The target is a DWNN domain-containing protein from Bilateria.

Target sequence: MSVHYKFKSALEYDTVTFDGLHISVKDLKNAIIQQKRIGKSTDFDLQVTNAQTKEVYEDENTLISKNASLLIARIPIIPQKNKSWEGYGGDNTPPTKLDEGGP

Starting nanobody binder, numbered sequentially along the chain: DVQLVESGGGLVQAGGSLGLSCAASGTIGRIYAMGWYRQAPGKQREMVATSLSGGITVYADSAKGRFTISRDNAKNTVYLQMNSLKPEDTAVYYCNYREGEDYISYNDYWGQGTQVTVSS

Every structure here is a computer model, and every effect on binding is predicted from those models rather than measured.

## Round 1: Binder position 102

Problem: Tell me whether D102E leaves predicted binding better or worse than in the starting design.

Solution: Far worse. The binder's Asp102, in CDR3, sits near the like charge of target Glu60. Glutamate keeps that charge on a longer arm and might sharpen the repulsion, but the variant has no reliable pose in which to check. The starting design remains the running best.

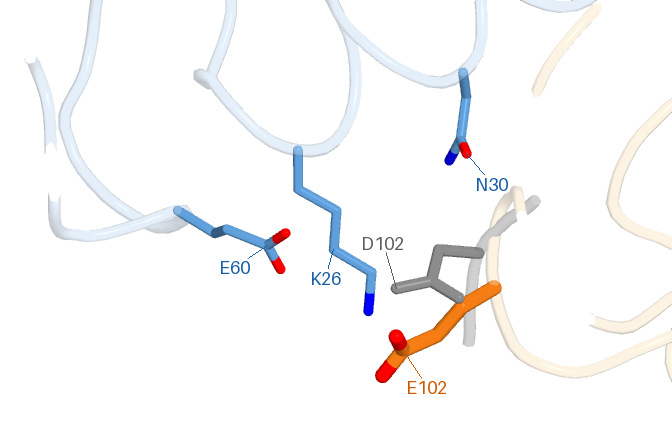
D102E with target Lys26, Asn30 and Glu60; in the close-ups, old side chains are gray, new ones orange and target residues blue. The close-ups each come from a single predicted structure, whose polar contacts are dashed; the discussion ignores those that don't recur across predictions.

## Round 2: Binder positions 32 and 101

Problem: Is the Y32F, E101D variant a weaker or stronger predicted partner for the target?

Solution: Apparently neither. In CDR1, Phe32 rests against target Asn30 as Tyr32 does, suggesting the hydroxyl is dispensable. In CDR3, Glu101 only grazes target Lys26, and Asp101 grazes Lys26 and Asn30. Target Gln34 gains packing from binder Leu52 but loses a hydrogen bond from binder Tyr37. Neither substitution is kept.

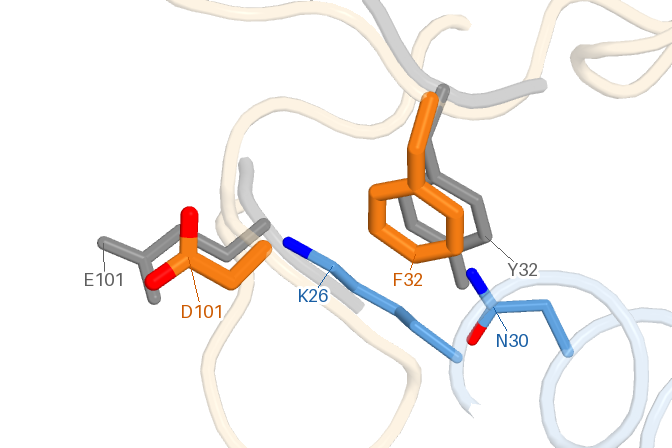
Y32F and E101D with target Lys26 and Asn30.

## Round 3: Binder positions 103 and 106

Problem: Do Y103F and Y106Q together make a gain-of-affinity variant?

Solution: No, predicted affinity falls sharply. In CDR3, Tyr103 packs against target Lys29 and Ile33 and hydrogen-bonds to target Asp45 and the Leu46 backbone, while Tyr106 lies against target Lys40. Phenylalanine lacks the hydroxyl for those bonds, and glutamine lacks a ring for packing. Either loss could explain why no dependable pose emerges.

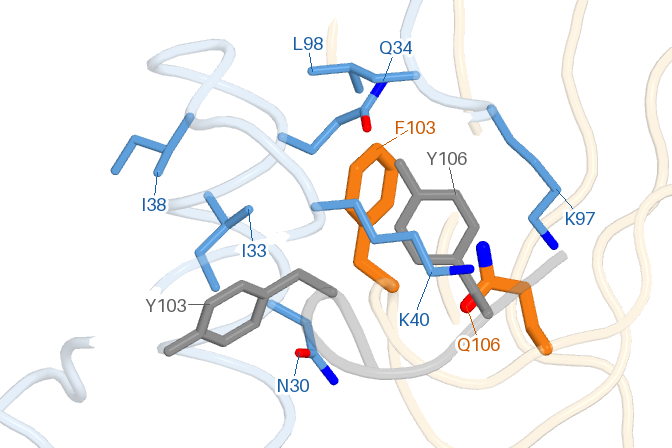
Y103F and Y106Q with target residues including Asn30, Ile33, Gln34 and Lys40.

## Round 4: Binder position 103

Problem: Would you keep the Y103G variant or drop it?

Solution: Drop it; modelled binding suffers badly, and the pose becomes uncertain. The binder's Tyr103 links the target helix at Lys29 and Ile33 to the strand at Asp45 and Leu46. Glycine could in principle keep the backbone hydrogen bond to target Asn30, but it offers neither ring nor hydroxyl. This single substitution marks the tyrosine as a likely anchor.

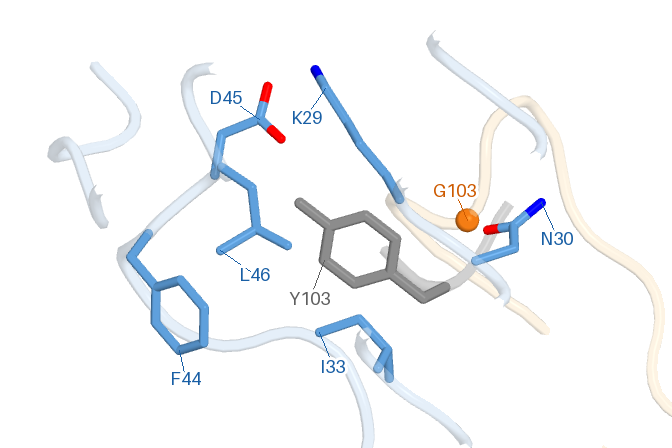
Y103G overlaid on the earlier pose, with target Lys29, Asn30, Ile33, Asp45 and Leu46.

## Round 5: Binder positions 30 and 54

Problem: Quick sanity check on R30Y with G54D: gain, loss, or wash?

Solution: A large predicted loss, with no trustworthy pose. Arg30 in CDR1 has no steady target contact, whereas Gly54 in CDR2 bonds backbone to backbone with target Asp19. An aspartate there may be repelled by target Asp19 and Asp27, though R30Y could also contribute.

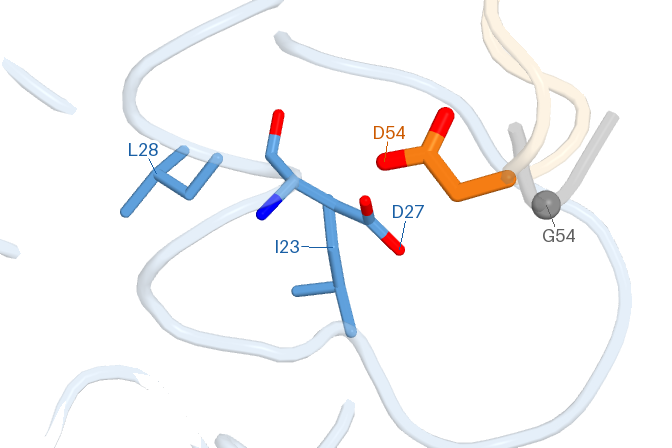
G54D overlaid on the earlier pose, with target Ile23, Asp27 and Leu28.

## Round 6: Binder position 98

Problem: Tell me whether R98Y is expected to bind better or worse than the running best.

Solution: Much worse. Arg98, in CDR3, hydrogen-bonds to Gln34 on the target helix. Tyrosine can also donate a hydrogen bond, but its rigid ring probably cannot place the donor where flexible arginine does. The model finds no convincing pose.

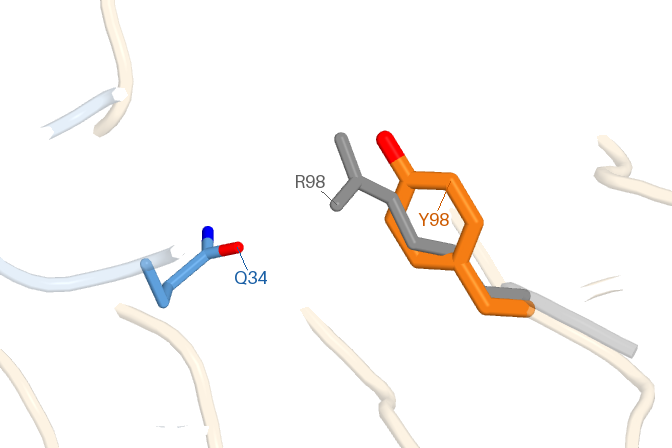
R98Y overlaid on the earlier pose, with target Gln34.

## Round 7: Binder position 98

Problem: Is the R98G variant a weaker or stronger partner in the model?

Solution: Far weaker, it appears, again without a secure pose. Glycine leaves no side chain to reach target Gln34. Since both a bulky and a minimal replacement fare badly, crowding alone is an unlikely explanation; arginine's own reach and hydrogen bonding seem to matter.

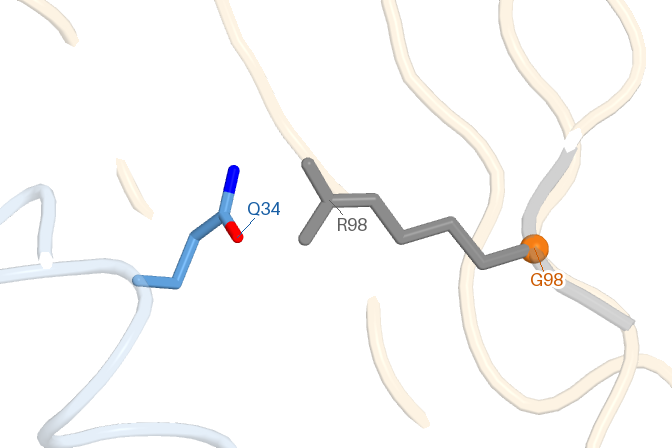
R98G overlaid on the earlier pose, with target Gln34.

## Round 8: Binder positions 102 and 107

Problem: Does pairing D102S with N107T bring a gain in affinity?

Solution: Yes, predicted affinity improves. Neutral Ser102 removes the like charge near target Glu60 and brushes target Lys26 and Asn30, while the binder's Glu101 gains a salt bridge to Lys26. Position 107, also in CDR3, makes no steady contact as either asparagine or threonine. A better charge arrangement is plausible, but neither substitution is tested alone. Both enter the running best.

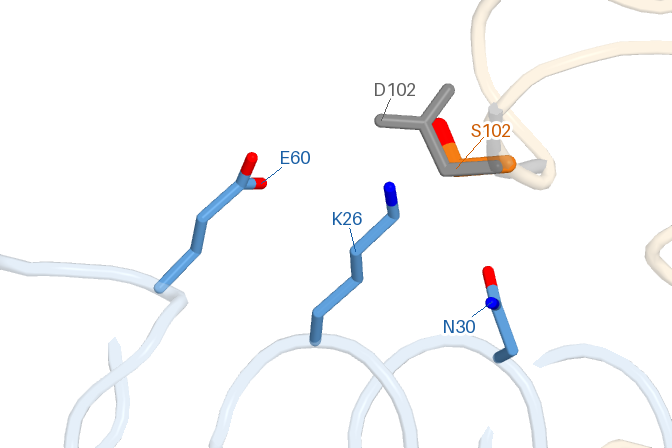
D102S with target Lys26, Asn30 and Glu60.

## Round 9: Binder positions 50 and 56

Problem: Would you keep or drop the variant carrying T50L and I56L?

Solution: Drop it; computed binding suffers greatly, leaving no clear pose. In CDR2, Thr50 both packs against and hydrogen-bonds to target Gln34, and Ile56 sits against target Phe18, Ile23 and Asp27. Leucine lacks threonine's hydroxyl and branches differently from isoleucine, so a lost bond, a poorer fit or both may be responsible.

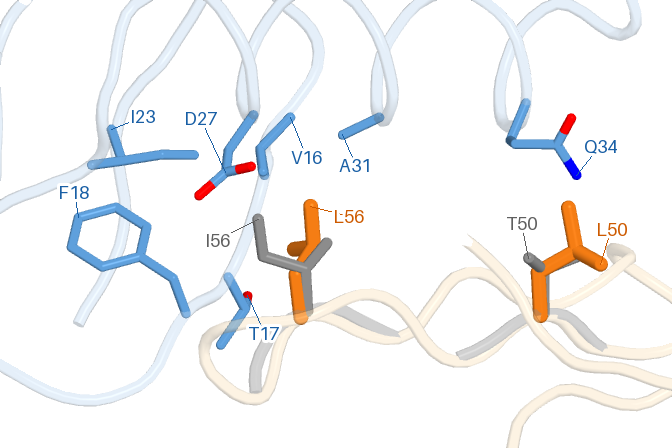
T50L and I56L overlaid on the earlier pose, with target Phe18, Ile23, Asp27 and Gln34.

## Round 10: Binder position 56

Problem: Is I56G a gain, a loss, or a wash?

Solution: A heavy predicted loss. The binder's Ile56 covers a hydrophobic patch on the target's strands that includes Phe18 and Ile23. Glycine would leave that patch uncovered and could loosen CDR2, which may be why the variant has no settled pose.

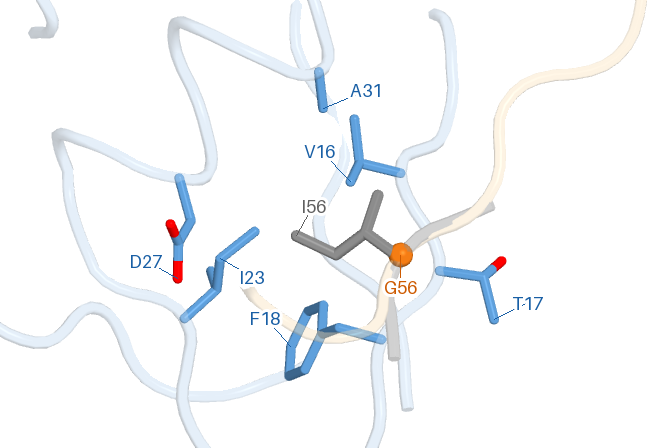
I56G overlaid on the earlier pose, with target Val16, Phe18, Ile23 and Ala31.

## Round 11: Binder positions 53 and 103

Problem: Tell me whether S53R with Y103G leaves modelled binding better or worse than the running best.

Solution: Worse, and the pose is unreliable. Ser53 in CDR2 hydrogen-bonds to target Asp27, so arginine might seem a natural partner for that acid. But Y103G removes the ring that spans the target's helix and strand, which was costly by itself in round 4. We learn little about Arg53.

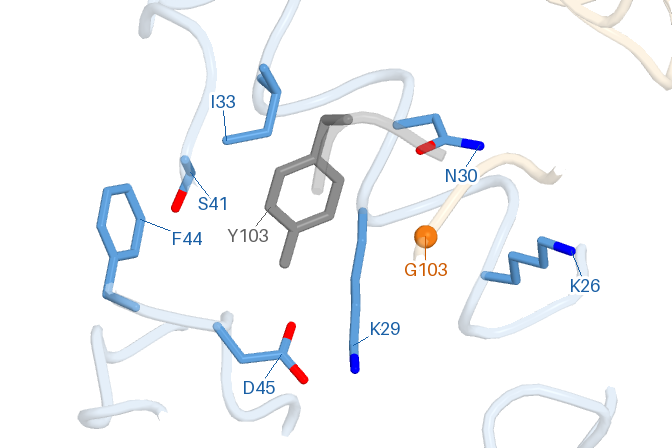
Y103G overlaid on the earlier pose, with target Lys29, Asn30, Ile33 and Asp45.

## Round 12: Binder position 53

Problem: Does S53G make a weaker or stronger partner for the target?

Solution: Apparently neither, by prediction. Gly53 gives up the serine's hydrogen bond to target Asp27, while the binder's Gly55 gains a backbone hydrogen bond to target Asp19. One may offset the other, or the serine's bond may be worth little. The running best keeps Ser53.

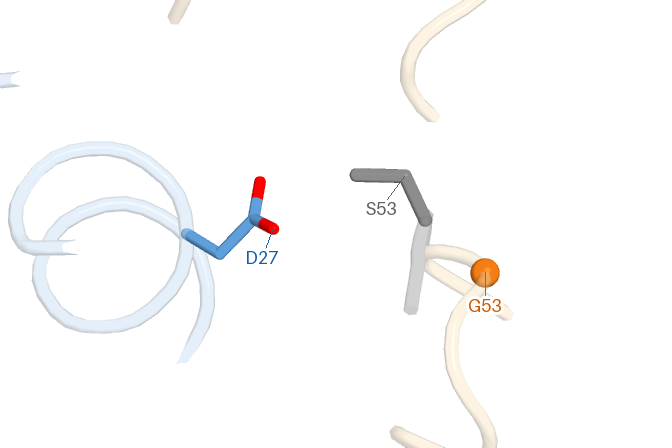
S53G with target Asp27.

## Round 13: Binder positions 102 and 104

Problem: Is S102D with I104T a gain-of-affinity pair?

Solution: No, expected affinity is about unchanged. Asp102 brings its charge back near target Glu60, but also packs against target Lys26. Ile104 in CDR3 lies against target Asp45 and Ile77, whereas the smaller Thr104 only skims target Lys40 and Ser41. The contacts don't readily explain the tie, which cautions against crediting round 8 to charge alone. Neither substitution is kept.

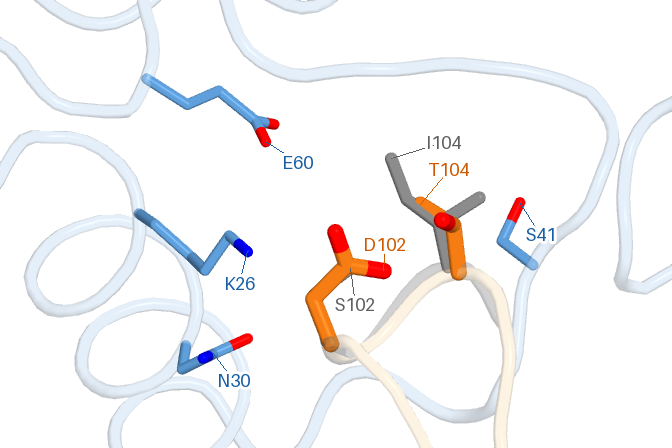
S102D and I104T, with the old binder overlaid on the new pose, beside target Lys26, Asn30, Ser41 and Glu60.

## Round 14: Binder positions 32 and 106

Problem: Would you keep the Y32I, Y106N variant or drop it?

Solution: Drop it; predicted binding suffers, and the pose is in doubt. The binder's Tyr32 rests on target Asn30, and its Tyr106 meets target Lys40 through both packing and a backbone hydrogen bond. Neither replacement has a broad, flat ring to lay against those side chains, though we cannot say which loss matters more.

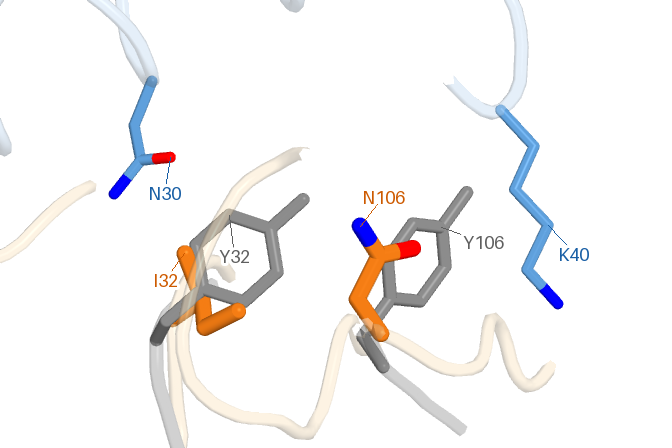
Y32I and Y106N with target Asn30 and Lys40.

## Round 15: Binder position 54

Problem: Quick check on G54L: gain, loss, or wash?

Solution: A predicted gain. Leu54 keeps glycine's backbone hydrogen bond to target Asp19 and adds packing against target Ile23 and Asp27. The binder's framework Met47 also comes to rest on target Arg37. Leucine appears to extend CDR2's hydrophobic cover without bringing a charge near the target's aspartates. G54L joins the running best.

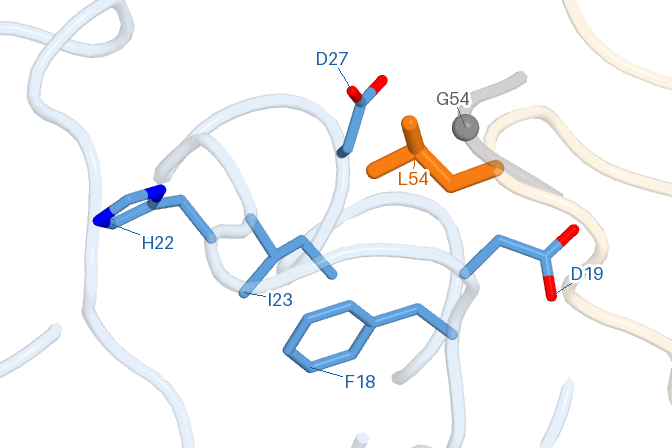
G54L with target Phe18, Asp19, His22, Ile23 and Asp27.

## Round 16: Binder positions 102 and 103

Problem: Tell me whether S102D with Y103G should bind better or worse than the running best.

Solution: Far worse in the model, with no credible pose. The binder's Ser102 only brushes target Asn30, but its Tyr103 packs against target Lys29, Ile33 and Asp45 and bonds to the strand. Given round 4, losing the tyrosine is the likelier cause, although Asp102 may add to it.

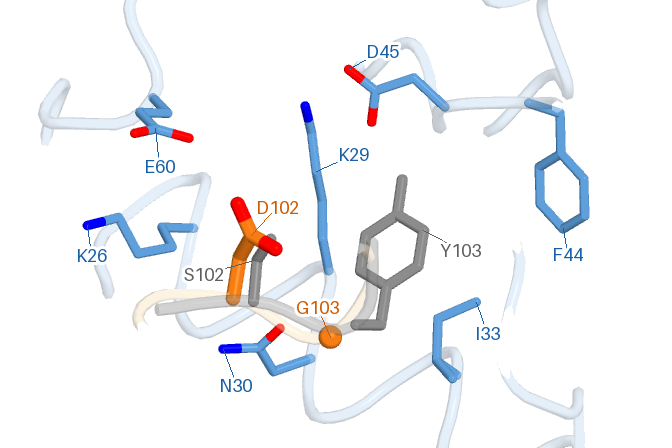
S102D and Y103G overlaid on the earlier pose, with target Lys29, Asn30, Ile33, Asp45 and Glu60.

## Round 17: Binder positions 53 and 54

Problem: Is the S53I, L54R variant a weaker or stronger predicted partner?

Solution: Much weaker, it appears. Arg54 forms a salt bridge with target Asp27, but gives up leucine's packing and the backbone bond to target Asp19. Ile53 merely grazes Asp27, where serine made a hydrogen bond. The binder's Ile56 shifts from target Val16 and Ala31 toward Ile23, and its Met47 leaves target Arg37. The new salt bridge seems too little to repay this rearrangement.

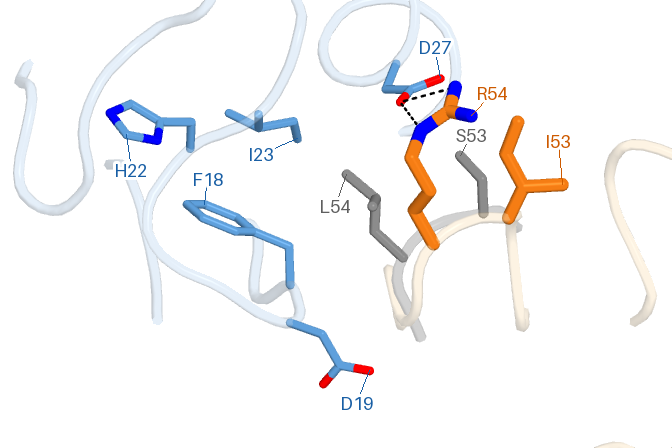
S53I and L54R with target Phe18, Asp19, Ile23 and Asp27.

## Round 18: Binder positions 28 and 104

Problem: Do I28L and I104R together raise affinity?

Solution: Yes, computed affinity improves. Arg104 preserves isoleucine's packing against target Asp45 and Ile77 and adds a salt bridge to Asp45, as suits a long chain with a charged tip. Position 28 in CDR1 has no steady target contact before or after. Arginine is thus the likelier contributor, though it is not tested alone. Both substitutions are carried forward.

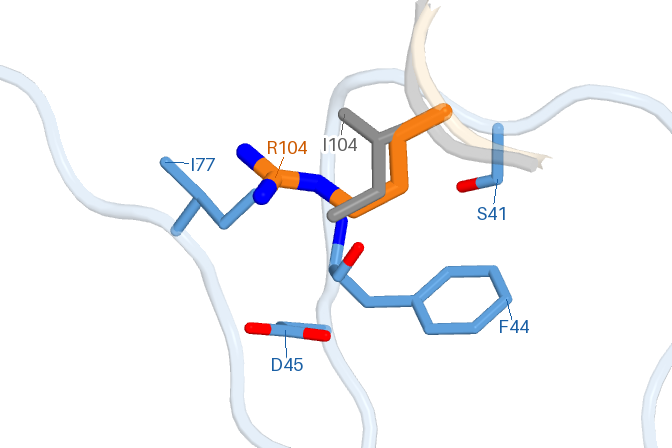
I104R with target Ser41, Phe44, Asp45 and Ile77.

## Round 19: Binder positions 32 and 54

Problem: Would you keep or drop Y32L combined with L54G?

Solution: Drop it; modelled binding suffers severely. Leu32 only skims target Asn30, where tyrosine packed. Gly54 retains the backbone bond to target Asp19 but loses the packing on target Ile23. The binder's Ile56 again slides from target Val16 and Ala31 toward Ile23, and although its Ser53 gains a bond to target Asp27, its Tyr59 loses one to target Arg37. Reversing round 15 probably explains part of the loss, and removing the ring may add to it.

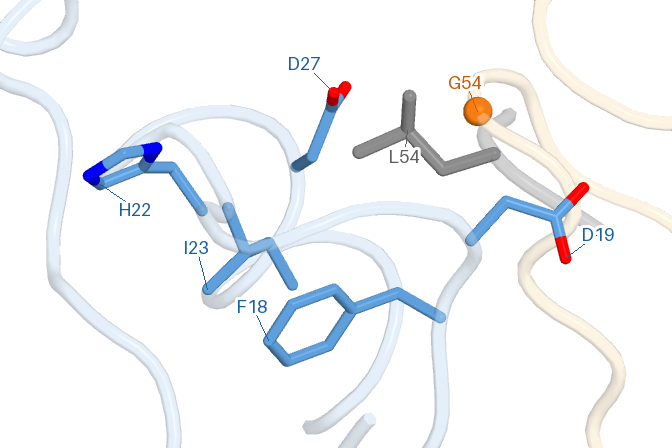
L54G with target Phe18, Asp19, His22, Ile23 and Asp27.

## What this target wants

The best design overall comes from round 18 and carries I28L, G54L, D102S, I104R and N107T. It is predicted to bind far better than the starting design, with moderate confidence in the modelled interface.

Final sequence: DVQLVESGGGLVQAGGSLGLSCAASGTLGRIYAMGWYRQAPGKQREMVATSLSLGITVYADSAKGRFTISRDNAKNTVYLQMNSLKPEDTAVYYCNYREGESYRSYTDYWGQGTQVTVSS

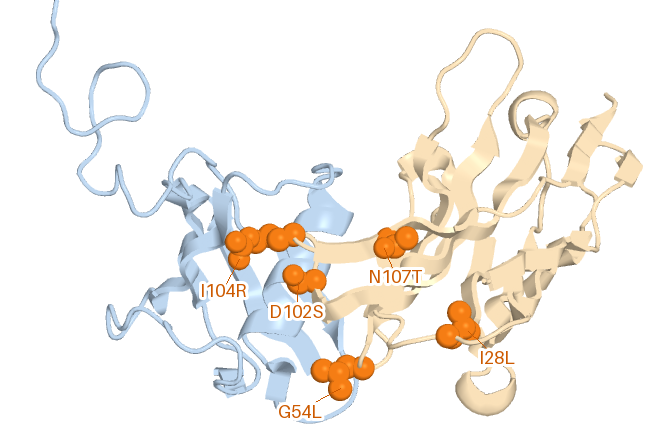
The final complex, with the target pale blue, the binder pale orange and the side chains that differ from the start as orange spheres.

In CDR3, the predictions favor Tyr103 bridging the target's helix and strand, and Arg98 hydrogen-bonding to target Gln34, which binder Tyr37 and Thr50 also engage. The favored design pairs binder Arg104 with target Asp45 and binder Glu101 with target Lys26, beside a small, neutral Ser102, though these gains are not isolated.

In CDR2, the predictions favor hydrophobic side chains: Leu54 against target Ile23, with its backbone bonded to target Asp19, and Ile56 over target Val16, Phe18 and Ala31. They also lean toward aromatic rings at binder positions 32 and 106, against target Asn30 and Lys40, on evidence from paired substitutions only.

They argue against glycine at binder positions 56, 98 and 103, tyrosine at 98 and glutamate at 102. More tentatively, they disfavor either charge at binder position 54, where even a salt bridge comes with lost packing and a lost backbone bond.